Reshaping a nanobody against a STAS/SEC14 domain

Our target is a STAS/SEC14 domain-containing protein from Dehalobacter. The site spans helices, strands and loops, offering both hydrophobic side chains and exposed backbone.

The target sequence is MIYFSEKYVEIYWDEVNRAVVVIFKGYMSSEQLREAFEKTIECGLKYQAKKCLTDNRNFTTIRPDDQKWLEEVYIPKAARAGFTKIAQILPQNIIQKQVLNKLGTYTKSLIDFHYCESFEEAAAWLKKQ

The starting nanobody is QVQLVESGGGLVQAGGTLKLSCAASGSIAGAFIMAWYRQAPGKQRELVASILFFNVKKYADSVKGRFTISKDNAENTLYLRMNSLKPEDTAVYYCKAIYMVDGKGYDYWGQGTQVTVSS

Predicted complex (target, then binder):
Amino acid sequence: MIYFSEKYVEIYWDEVNRAVVVIFKGYMSSEQLREAFEKTIECGLKYQAKKCLTDNRNFTTIRPDDQKWLEEVYIPKAARAGFTKIAQILPQNIIQKQVLNKLGTYTKSLIDFHYCESFEEAAAWLKKQ
Amino acid sequence: QVQLVESGGGLVQAGGTLKLSCAASGSIAGAFIMAWYRQAPGKQRELVASILFFNVKKYADSVKGRFTISKDNAENTLYLRMNSLKPEDTAVYYCKAIYMVDGKGYDYWGQGTQVTVSS
Repeated sequence: MIYFSEKYVEIYWDEVNRAVVVIFKGYMSSEQLREAFEKTIECGLKYQAKKCLTDNRNFTTIRPDDQKWLEEVYIPKAARAGFTKIAQILPQNIIQKQVLNKLGTYTKSLIDFHYCESFEEAAAWLKKQ
Repeated sequence: QVQLVESGGGLVQAGGTLKLSCAASGSIAGAFIMAWYRQAPGKQRELVASILFFNVKKYADSVKGRFTISKDNAENTLYLRMNSLKPEDTAVYYCKAIYMVDGKGYDYWGQGTQVTVSS
């Protein structure tokens, strides 16, 4: 069920996997990026979601101020909204994602992140959660 | 182009502390992943710690609780604070940064800094 759709992002509720799905479609201004992430939380609240799937295959590295906002504002807000599991599909040419997943998390993050190469892999992981 | 230069290595006795720095030059805005690797003599390079998108910090089990990764975006610098060092931590330590442009990852490595932990 489509919740928010723009030329730069699509956000929908996946009833089968009970997850908010976010598909990035390329470049976003700071305003568009922050709106997309706020809409992700809104969708999660509407469906009482605990799980999110983020497709980053067309993502582009963002400005340092937006990175800081995501780390310091968005993640705590997403955790308070109920998100506990986020599967992330990484783009091609990234280092082996299985190595990243084997590392333990120490940083007091309330959200567990898993890194995947495809939608099928991300959905499979989310089902086990 | 990004260049990464590590510093802060050296000789330290077991139980000691070191702080490694990785200074970035050029436009190091918003790296998607930053990481520290190490390579001990006769061994393969291994991932030690990383900061991922959303400032998620991950550590190898062998260093968890002893090492702390951090970054200072204003100074374009990645850090690794290493406490309670053991002889097994002896290695060349490498900094890595990964950037995303149009869905493609571009990675850069530093030249490495030697850490030697004596018993």

All structures and outcomes here are computed predictions, and experiments might disagree. Numbering runs sequentially along each chain, without an antibody scheme. Every replacement is made in the nanobody, on the best design so far, the incumbent.

We begin with Leu52 to Tyr, Phe53 to His and Asp107 to Ser, which together score below the start. Leu52 originally touches target Leu100 and Tyr115, while Phe53 lies against target Phe59, Ile62 and Leu70. The mutant cannot be placed reliably, perhaps because polar groups suit this greasy surface poorly.

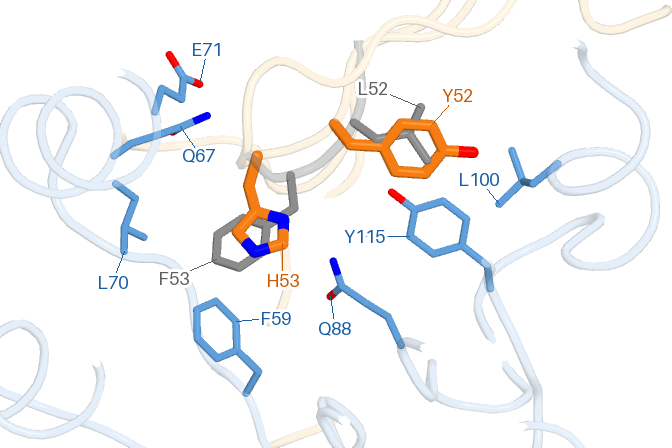
Leu52 to Tyr and Phe53 to His near target Phe59, Leu70 and Tyr115, with old side chains gray, new ones orange and target residues blue. The close-ups each come from a single predicted structure, whose polar contacts are dashed; only those that persist from model to model count as bonds in the text.

Combining Phe32 to Tyr, Lys58 to Phe and Asp102 to Arg gives a far better predicted binder, our new incumbent. The pose shifts. Tyr32 keeps its predecessor's partners, Phe58 meets target Leu100, Asn101 and Tyr106, and Arg102 adds hydrogen bonds to the backbone of target Lys25 and Phe59. We cannot credit any one replacement.

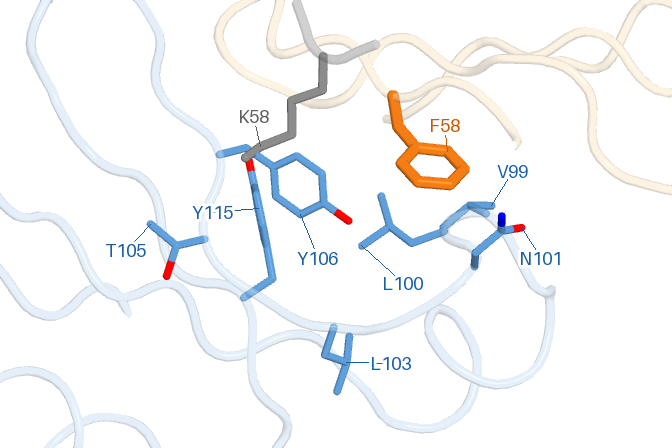
Lys58 to Phe beside target Leu100, Asn101 and Tyr106.

Asn55 to Pro is predicted to be very harmful. Both residues touch target Glu71, but contacts rearrange elsewhere, with binder Tyr32 leaving target Phe59. Proline's constrained backbone may distort this loop, CDR2.

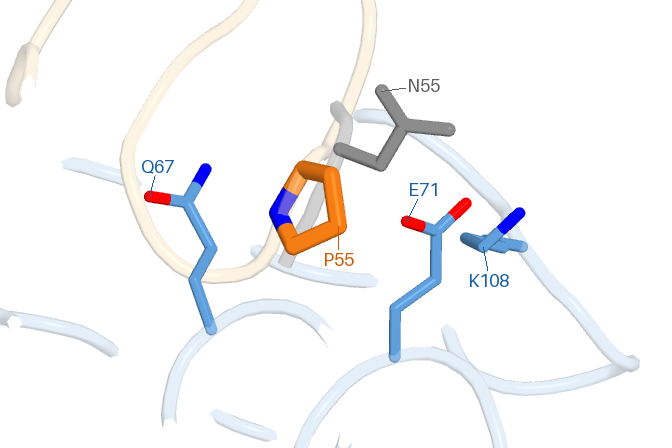
Asn55 to Pro near target Gln67 and Glu71.

Leu52 to Ile with Lys104 to Leu is predicted to be harmless but no improvement, so the incumbent stays. Ile52 retains target Leu100 and Tyr115 and adds Leu90, while position 104 only grazes target Asn93 either way. Swapping similar aliphatic shapes at 52 seems tolerable.

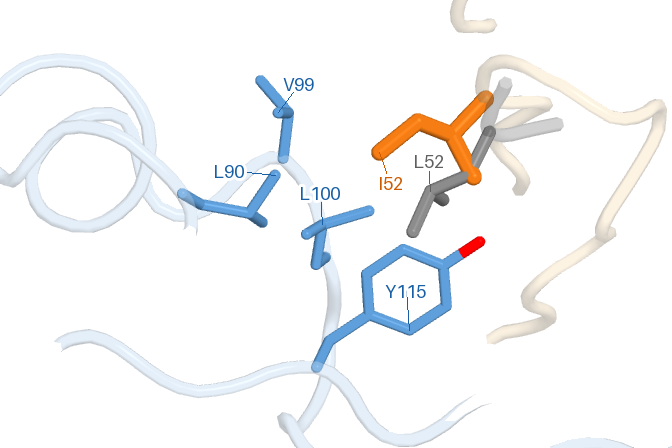
Leu52 to Ile among target Leu90, Leu100 and Tyr115.

Gly105 to Val makes a poorer predicted binder. A backbone hydrogen bond to target Asn93 gives way to packing against target Asn93, Ile94 and Lys97, and binder Met100 loses its backbone pairing with target Thr61. The added bulk may displace this loop, CDR3.

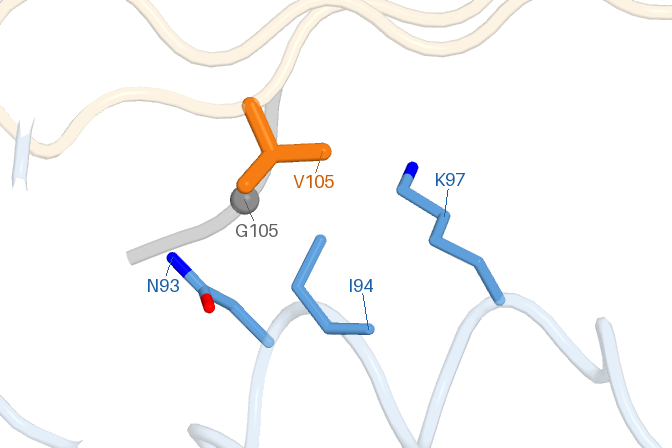
Gly105 to Val beside target Asn93, Ile94 and Lys97.

The mutant with Gly30 to Ala and Phe53 to Met scores above the incumbent and takes its place. Gly30 hardly engaged the target, whereas Ala30 pairs backbones with target Ile62 and rests against Pro64 and Gln67. Met53 keeps most of the old ring's partners. Closer seating of CDR1, around position 30, may help, though neither replacement is tested alone.

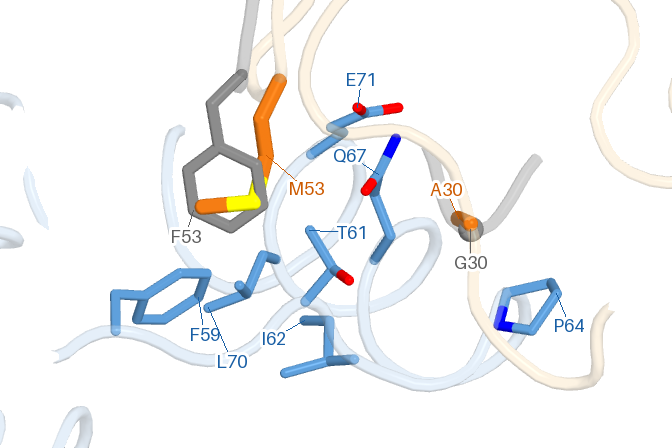
Gly30 to Ala and Phe53 to Met near target Ile62, Pro64, Gln67 and Leu70.

Asn55 to Lys scores far below the incumbent. Lysine turns a glancing contact with target Glu71 into a salt bridge, yet binder Phe54 loses its backbone hydrogen bond to that glutamate, and Met53 leaves target Gln67. As with proline, losing asparagine may disturb the loop's shape.

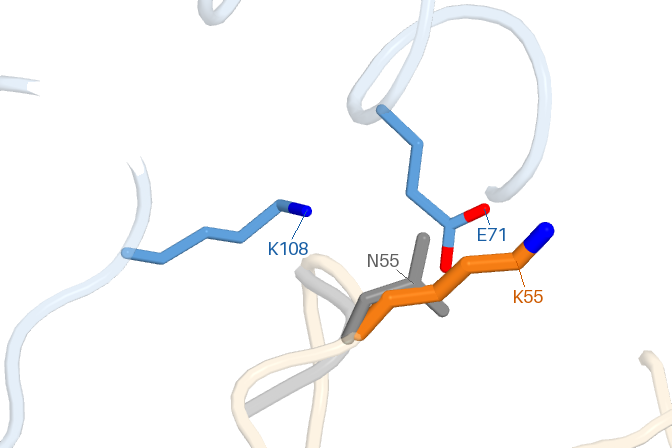
Asn55 to Lys with target Glu71 and Lys108.

With Met100 to Glu, we get a much poorer predicted binder. Methionine nestles against target Phe59, Pro91 and Ile94, and the mutant has no dependable pose. Burying a charge among those nonpolar neighbours would probably be costly.

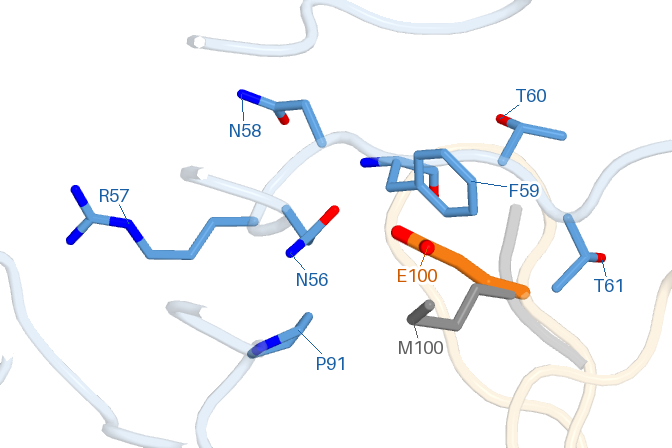
Met100 to Glu, overlaid on the earlier pose, near target Phe59, Thr61 and Pro91.

Together, Ile28 to Leu, Ile33 to Thr and Phe58 to Met are predicted to be very harmful. Both isoleucines only skim the target, while Phe58 now rests on target Leu103. The mutant's placement is uncertain, so contacts cannot identify the cause.

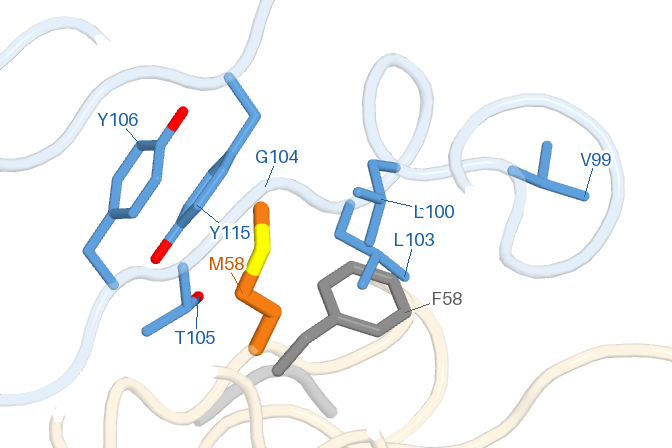
Phe58 to Met near target Val99, Leu103 and Tyr106.

Leu52 to Trp plus Met100 to Trp scores far below the incumbent. Trp52 trades target Leu100 for Leu90. Trp100 keeps methionine's contacts and adds others, but binder Gly103 switches its backbone pairing from target Phe59 to Arg57. The large rings may push CDR3 out of register.

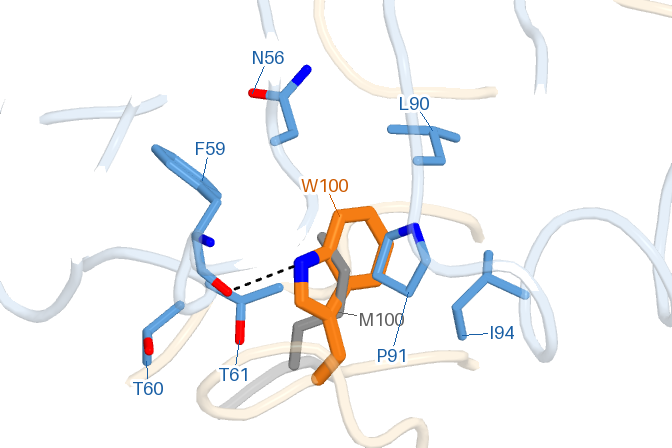
Met100 to Trp among target Phe59, Leu90, Pro91 and Ile94.

Gly103 to Ser yields a far poorer predicted binder. Glycine's backbone pairing with target Phe59 disappears, as do the bonds from binder Arg102 to target Phe59 and Thr60. This stretch may need a conformation that glycine, lacking a side chain, adopts more easily.

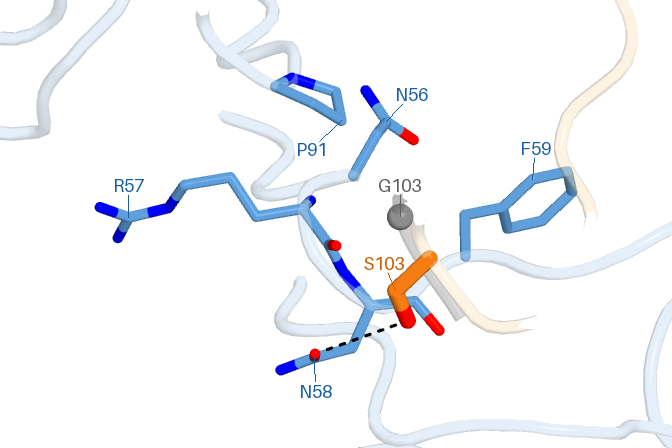
Gly103 to Ser beside target Arg57, Asn58 and Phe59.

Ala31 to Phe with Phe58 to Val is predicted to be harmful. Position 31 still only brushes target Gln67. Val58 keeps target Leu103 and adds Tyr106, which binder Lys64 releases. These contacts do not readily explain the decline.

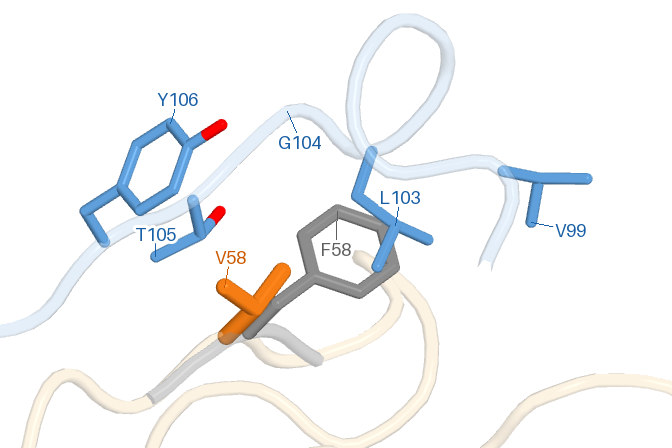
Phe58 to Val near target Leu103 and Tyr106.

The pair Met100 to Thr and Arg102 to Thr scores far below the incumbent. Thr100 gains hydrogen bonds but gives up packing with target Phe59 and Pro91, and position 102 loses its backbone pairing with that phenylalanine. The new polar contacts apparently cannot compensate.

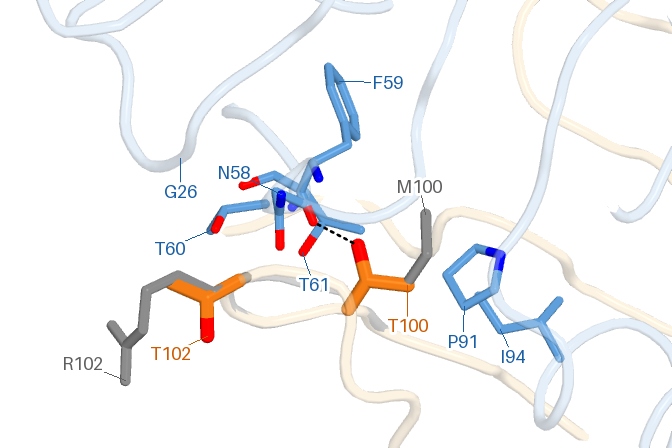
Met100 to Thr and Arg102 to Thr near target Phe59, Thr60 and Thr61.

Ser50 to Tyr is predicted to be helpful, and is carried forward. Serine had no consistent partner, whereas tyrosine reaches target Ile95 and Val99, plausibly filling a gap over hydrophobic surface. Binder Tyr37 also gains a hydrogen bond to target Gln96, although binder Asp107 loses its salt bridge to target Lys97.

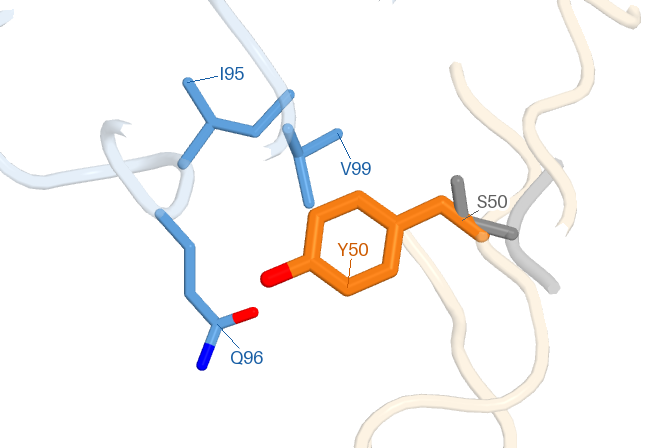
Ser50 to Tyr beside target Ile95, Gln96 and Val99.

A mutant carrying Phe54 to His, Phe58 to Asp and Tyr99 to Asp is a far poorer predicted binder. In the incumbent, Phe54 contacts target Leu70, Ile75 and Phe113, Phe58 covers target Val99, Lys102 and Leu103, and Tyr99 grazes target Thr61. No trustworthy pose emerges, possibly because both hydrophobic patches now face polar side chains.

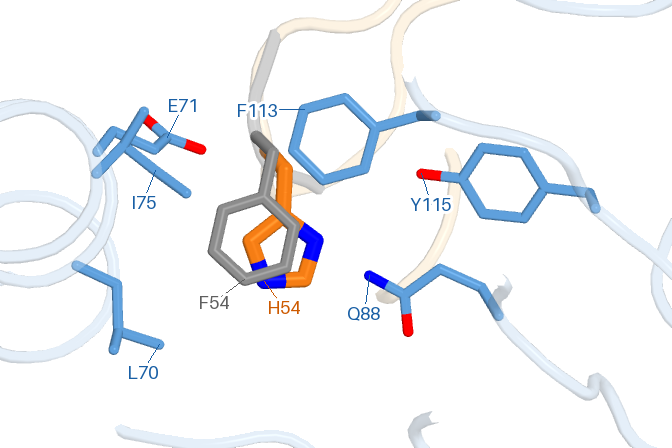
Phe54 to His, overlaid on the earlier pose, near target Leu70, Ile75 and Phe113.

The best design overall, a far better predicted binder than the start, carries Gly30 to Ala, Phe32 to Tyr, Ser50 to Tyr, Phe53 to Met, Lys58 to Phe and Asp102 to Arg.

Its sequence is QVQLVESGGGLVQAGGTLKLSCAASGSIAAAYIMAWYRQAPGKQRELVAYILMFNVKFYADSVKGRFTISKDNAENTLYLRMNSLKPEDTAVYYCKAIYMVRGKGYDYWGQGTQVTVSS

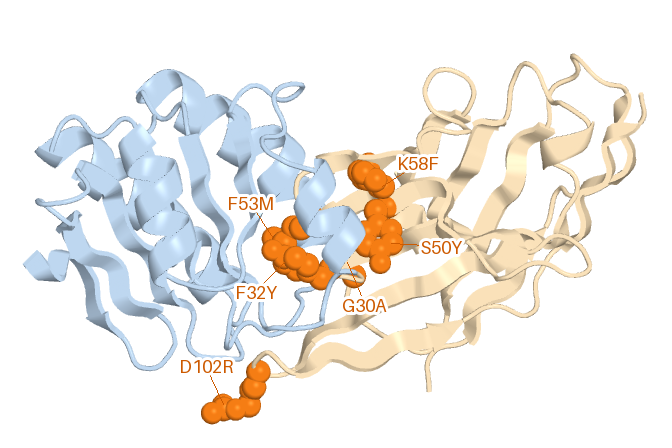
The final complex, with the target pale blue, the binder pale orange and side chains that differ from the start as orange spheres.

So what does this target want? The predictions favor a hydrophobic CDR2 face: Tyr50 over target Ile95 and Val99, a medium aliphatic residue at 52, Met53 and Phe54 around target Leu70, and Val56 and Phe58 against target Leu103. They also favor backbone pairing with the target loop from Phe59 to Ile62, supplied by binder Ala30, Met100, Arg102 and Gly103, with a flexible, nonpolar side chain at 100.

They argue for keeping binder Asn55, Gly103 and Gly105, and against putting charges on the hydrophobic patches or tryptophans at both 52 and 100. Above all, they disfavor new side-chain contacts that come at the cost of that backbone pairing.